Designing a Minibinder for Immunity Protein 35

The target is Immunity protein 35 from Thermomonosporaceae, and the binder is an 82-residue miniprotein.

Target sequence: MMRWADITGGAMGTQASTMQVELEERRARLLRLRYELRRLGLRVRVRKPRNGRWCLRIRHNGWSETVLCAGADGVYAYVTAHGRLLGTTAEPRYVAQLLLWMVERRRR

Starting binder sequence: MSRRARRLVRELRRRLDRAARRLGREEFLEEARKLMVEYARKESGKASPEDVSVSSSGSLLALKVEGSPEGIVYFPVDFPEQ

A model of the two together, with the target as the first chain:
Amino acid sequence: MMRWADITGGAMGTQASTMQVELEERRARLLRLRYELRRLGLRVRVRKPRNGRWCLRIRHNGWSETVLCAGADGVYAYVTAHGRLLGTTAEPRYVAQLLLWMVERRRR
Amino acid sequence: MSRRARRLVRELRRRLDRAARRLGREEFLEEARKLMVEYARKESGKASPEDVSVSSSGSLLALKVEGSPEGIVYFPVDFPEQ
């Protein structure tokens, strides 16, 4: 079982500027994923709803998938809106290929 | 994942998001455990609170049902300042 304290080592990220930094870091990782997905031919947008999180939306032949970025302090992951862990943001090309495979399977 | 399972997970996520906006971390984790039990009962028909574990790492929440390899879901969550 993974615990917050184990991951952070008791981290002190409680400042308002720390939250803004985390929002920017998550956005940047979603933009990297968008680039890789667009390179694979997928229609992709990154947006932040007014009271929501930065999210990435894939649209493919009438289907859609939403990807979120979670993490802090330089360690981030991609997850789907339906609770599937896709992988580390250090490997956006791999995650993009996985997402392509996932959306193509839904067509069949 | 079936259409029913997607609907159940979406409902779980909405309830977790609402809880995270209103509760501190400790109260949220207790509520998340209850919500996961409800989800697991709808999904598989049986679940007890002892079978459910809830953990968070950074802004990633992990909800797991013991004894089910497919009984784990991950959600981003942001707590109020710690």

The site on the target combines hydrophobic strand residues (Leu68, Ala70, Val79), a loop carrying His82, Gly83 and Leu85, and the positively charged Arg26 and Arg53. All structures here are computed, and each change's effect is inferred from the predicted interface rather than measured. Each step alters the template, meaning the best binder so far.

Step 1. What happens with leucine in place of Ser56, a first-strand residue with no steady target contact? Result: The change is predicted to be very helpful and enters the template. Leucine makes no steady contact either, and binder Arg21 loses its hydrogen bond to the backbone of target Asn51. The contacts do not explain the gain; leucine may stabilize the binder's own fold.

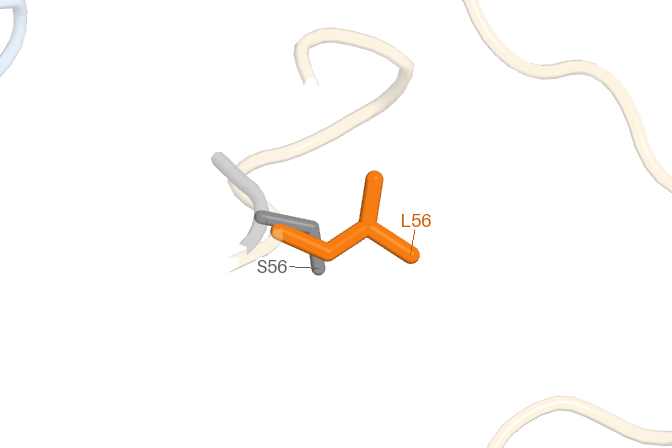
Leucine (orange) in place of Ser56 (gray), with the old binder laid onto the new pose and no target residue (otherwise blue) near enough to draw. Only one of the repeated predictions is pictured each time, with dashes for its possible hydrogen bonds; some don't hold up in repeat predictions, and the text doesn't count them.

Step 2. Ile72, on the third strand, only grazes target Gly83. What does glutamate do in its place? Result: It is predicted to be helpful and is kept. Glutamate also just grazes Gly83, so the interface offers no clear reason.

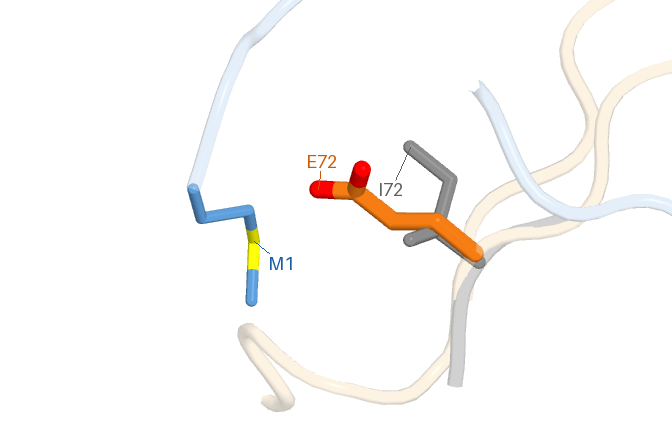
Glutamate in place of Ile72, with the target's Met1.

Step 3. How about methionine in place of Glu43, on the second helix without steady target contact, plus phenylalanine in place of Val73, which brushes target Gly83 from the third strand? Result: The pair is predicted to be helpful, and both join the template. Phe73 rests against Gly83, while Met43 finds no steady partner. Binder Phe75 takes over from binder Met1 against target His82. Fuller coverage of this loop may help, but neither change can be credited alone.

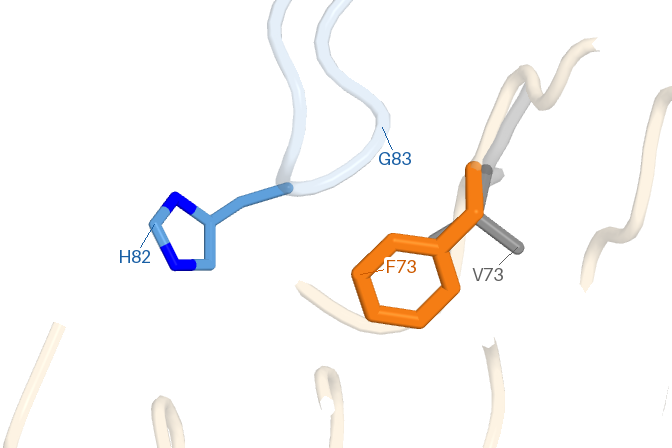
Phenylalanine in place of Val73, with target His82 and Gly83.

Step 4. Neither Met43 nor the loop residue Ala47 steadily touches the target. What follows from glutamine in place of Met43 and glycine in place of Ala47? Result: Together they are predicted to be harmless but no better, so the template stays. Neither new residue engages the target, and binder Met1 replaces Phe75 against target His82, apparently without consequence.

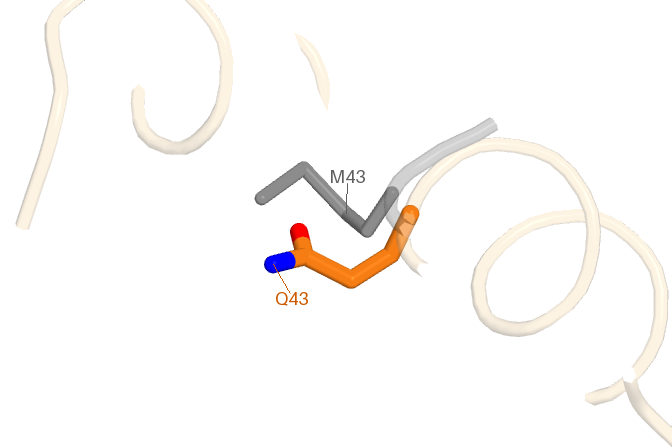
Glutamine in place of Met43, with no target residue close enough to show.

Step 5. Phe75, on the third strand, lies against target His82 and Gly83. How does leucine fare in its place? Result: This is predicted to be harmful and is dropped. Leucine keeps Gly83 but loses His82. A flat ring may fit this loop better, though step 4 lost the same contact at no cost, so that loss is an incomplete explanation.

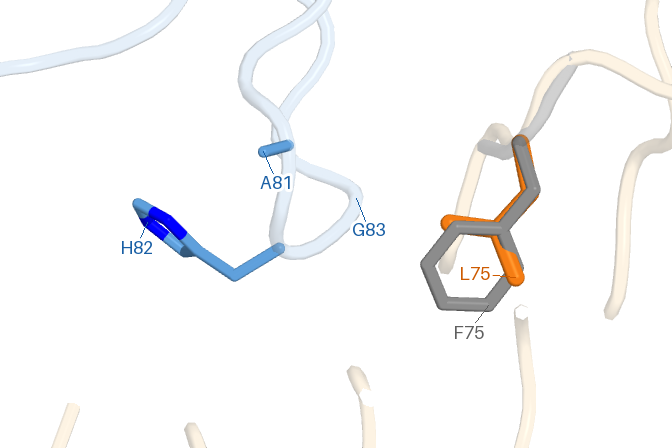
Leucine in place of Phe75, with target Ala81, His82 and Gly83.

Step 6. What about glutamate in place of Asp78, a loop residue forming salt bridges with target Arg26 and Arg53? Result: The change is predicted to be very harmful, and aspartate stays. Glutamate pairs only with Arg26, and binder Pro76 loses its backbone hydrogen bond to Arg53. The charge is the same, so the extra methylene probably spoils the geometry.

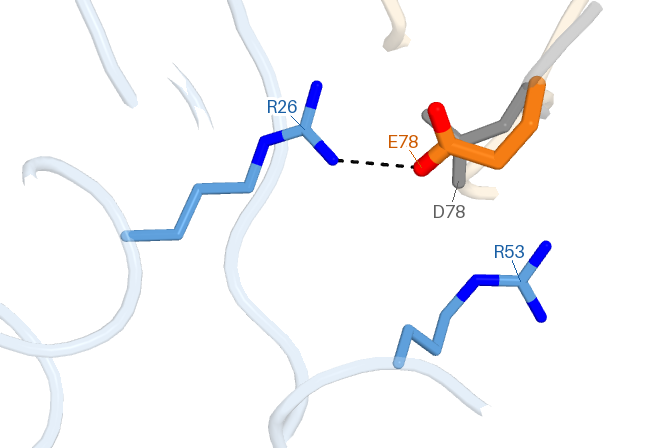
Glutamate in place of Asp78, with target Arg26 and Arg53.

Step 7. Tyr74, on the third strand, hydrogen-bonds backbone to backbone with target Gly83 and leans on target Leu85. What if phenylalanine takes its place? Result: It is predicted to be harmless, with no gain to carry forward. Those contacts persist, suggesting that the hydroxyl is dispensable. Target His82 again trades binder Phe75 for Met1.

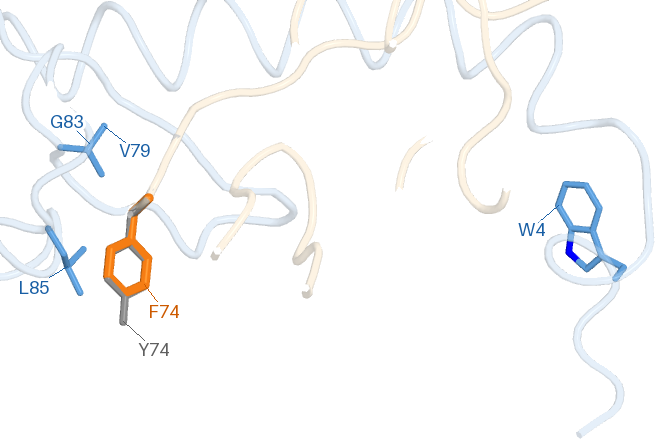
Phenylalanine in place of Tyr74, with target Trp4, Val79, Gly83 and Leu85.

Step 8. What comes of glycine in place of Leu60, which sits against target Ala70 from the second strand? Result: Glycine is predicted to be very harmful and is discarded. The binder can no longer be placed with confidence. Removing the side chain probably leaves a hydrophobic gap and may loosen the strand.

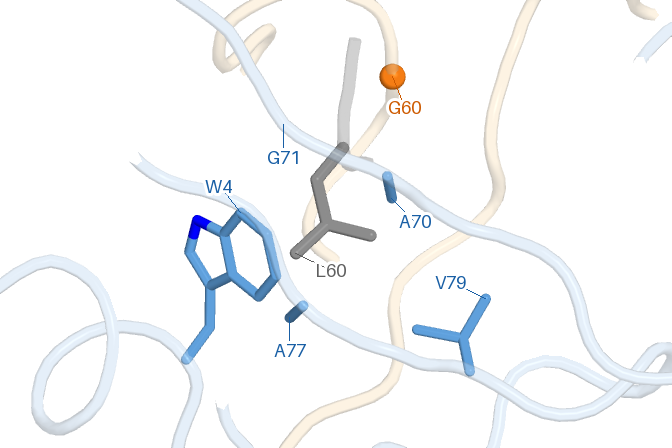
Glycine in place of Leu60, with target Trp4, Ala70, Gly71, Ala77 and Val79.

Step 9. Glu81, in the binder's tail, touches target Met19. What does glutamine in its place bring? Result: The change is predicted to be neutral, leaving the template as it is. The Met19 contact fades, so it probably contributes little, while binder Met1 meets target His82.

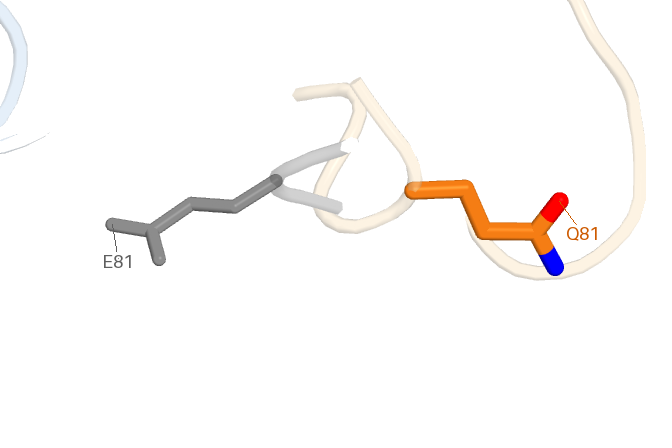
Glutamine in place of Glu81, with the old binder laid onto the new pose and no target residue near enough to draw.

Step 10. Val9, on the first helix, contacts target His82, and Val77, in a loop, skims target Arg53. What happens with threonine in place of Val9 and tryptophan in place of Val77? Result: The combination is predicted to be very harmful and is set aside. Thr9 still meets His82 and Trp77 brushes target Arg26, but the binder shifts. Its Ser59 loses a hydrogen bond to Arg26, and new contacts with target His82 and Arg84 do not compensate. Tryptophan's bulk is a plausible cause, though it is not tested alone.

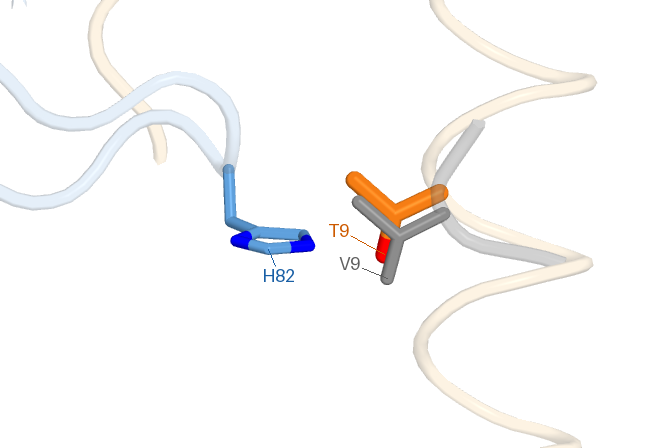
Threonine in place of Val9, with target His82.

Step 11. Pro76, on the third strand, nestles among target Arg53, Leu68, Ala70 and Val79, its backbone hydrogen-bonded to Arg53. How does tyrosine do in its place? Result: It is predicted to be very harmful, so proline remains. Tyrosine reaches target Arg26 and Cys69 but gives up Val79 and the hydrogen bond, and binder Asp78 loses its salt bridge to Arg26. The ring seems too large for this spot.

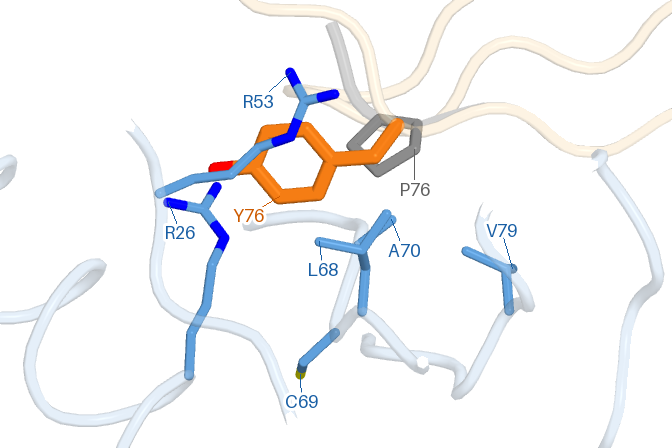
Tyrosine in place of Pro76, with target Arg26, Arg53, Leu68, Cys69, Ala70 and Val79.

Step 12. And tryptophan in place of Pro76, amid those same target residues? Result: This is also predicted to be very harmful and is not kept. No reliable binding arrangement emerges, consistent with a space too tight for large aromatics.

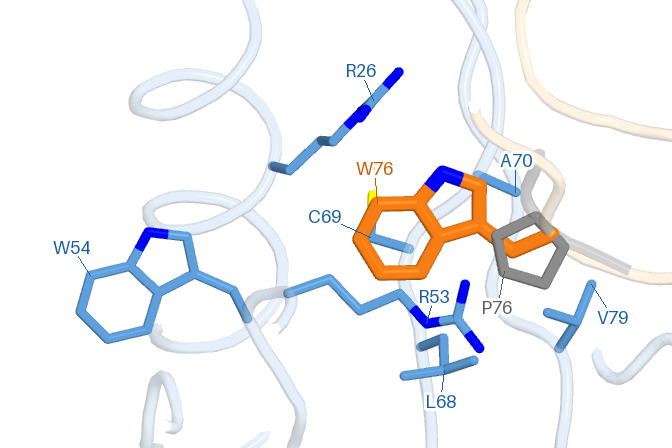
Tryptophan in place of Pro76, with target residues including Arg53, Leu68, Ala70 and Val79.

Step 13. What of lysine in place of Phe75, the ring against target His82 and Gly83? Result: Lysine is predicted to be very harmful, and the template stands. Its positive charge lies near target Arg53, the binder moves, and binder Ser59 loses its backbone pairing with target Gly71. Repulsion probably compounds the loss of the ring's packing.

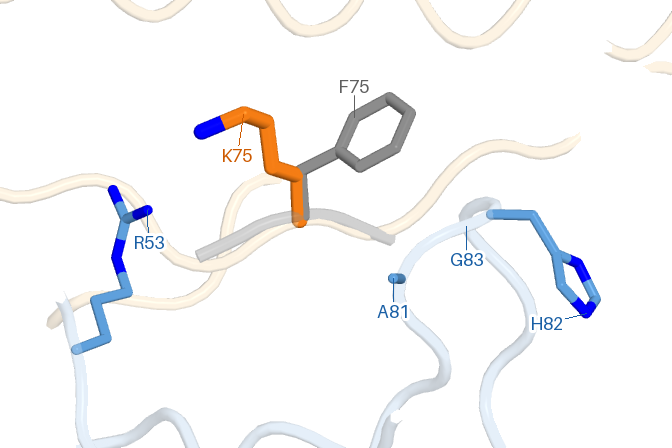
Lysine in place of Phe75, with target Arg53, Ala81, His82 and Gly83.

Step 14. Phe73 and Phe75 both cover target Gly83, and Phe75 also meets His82. What happens with leucine in place of Phe73 and tryptophan in place of Phe75? Result: The pair is predicted to be harmful and is dropped. Leu73 holds on to Gly83, but Trp75 merely grazes target Ala81. Binder Asp78 gains contact with target Met19, and binder Arg13 no longer lies near target Arg53. Tryptophan may fit the loop poorly, although leucine could share the blame.

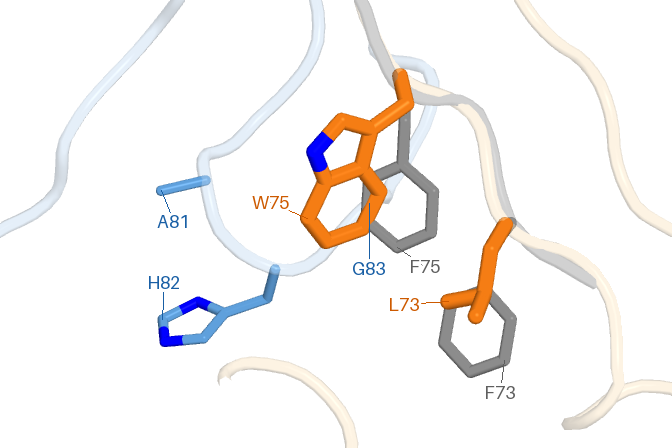
Tryptophan in place of Phe75 and leucine in place of Phe73, with target Ala81, His82 and Gly83.

Step 15. Ser59, in a loop, hydrogen-bonds to target Arg26 and the backbone of target Gly71. What follows from valine in place of Ser59, together with tyrosine in place of Pro76 beside target Arg53 and Leu68? Result: These changes are predicted to be very harmful, and neither is kept. The modelled complex becomes uncertain. Valine lacks serine's hydrogen-bonding hydroxyl, but tyrosine alone is very harmful in step 11, so valine's share is unknown.

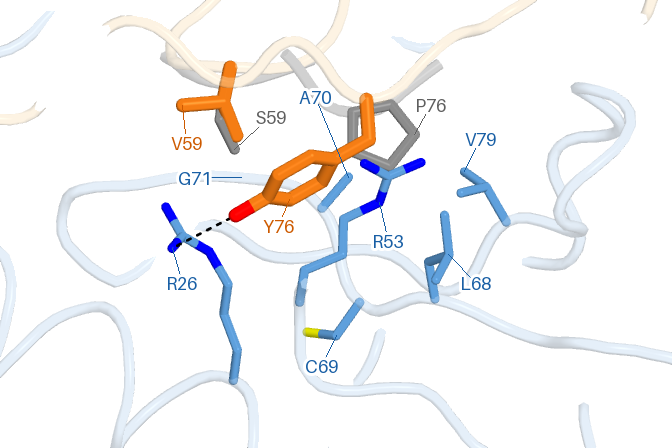
Tyrosine in place of Pro76 and valine in place of Ser59, with target residues including Arg26, Arg53, Leu68 and Gly71.

Step 16. On the first helix, Val9 touches target His82, and Arg13 sits near the like charge of target Arg53. What about leucine in place of Val9 and tryptophan in place of Arg13? Result: The pair is predicted to be harmless but no improvement, so the template is unchanged. Leu9 keeps His82, and Trp13 settles against target Arg53, Leu68 and Ala81. However, binder Phe73 leaves target Gly83, and binder Pro76 loses its hold on Arg53. Gains along the helix may be cancelled by losses along the strand.

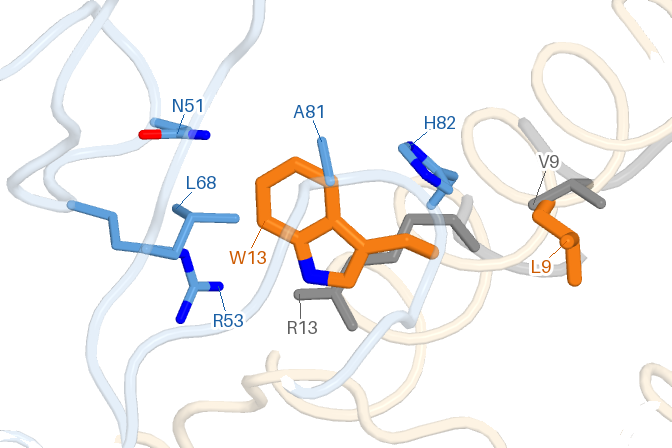
Tryptophan in place of Arg13 and leucine in place of Val9, with target Asn51, Arg53, Leu68, Ala81 and His82.

The best design in this series is the template from step 3, carrying Met43, Leu56, Glu72 and Phe73. It is predicted to be far better than the start, with a confidently modelled interface.

Final binder sequence: MSRRARRLVRELRRRLDRAARRLGREEFLEEARKLMVEYARKMSGKASPEDVSVSLSGSLLALKVEGSPEGEFYFPVDFPEQ

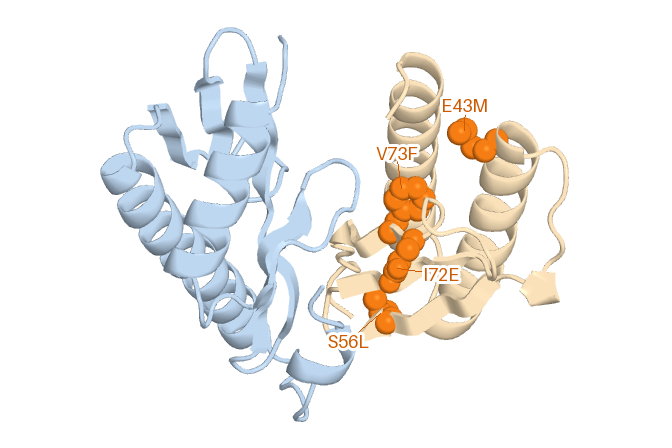
The final complex, with the target pale blue, the binder pale orange and side chains that differ from the start as orange spheres.

So what does this target want? The predictions favor an interface carried by the binder's third strand and nearby residues: compact proline at 76 against the target's hydrophobic strands, leucine at 60 on target Ala70, and aspartate at 78 bridging target Arg26 and Arg53, with binder Ser59 adding hydrogen bonds. Along the target's Gly83 loop, they favor phenylalanine at binder position 75 and accept tyrosine or phenylalanine at 74. They also prefer binder Leu56 and Glu72, for reasons the contacts do not reveal, and Met43 with Phe73 as a pair. They argue against large aromatics at 76, glycine at 60, a longer acid at 78, and leucine or especially lysine at 75.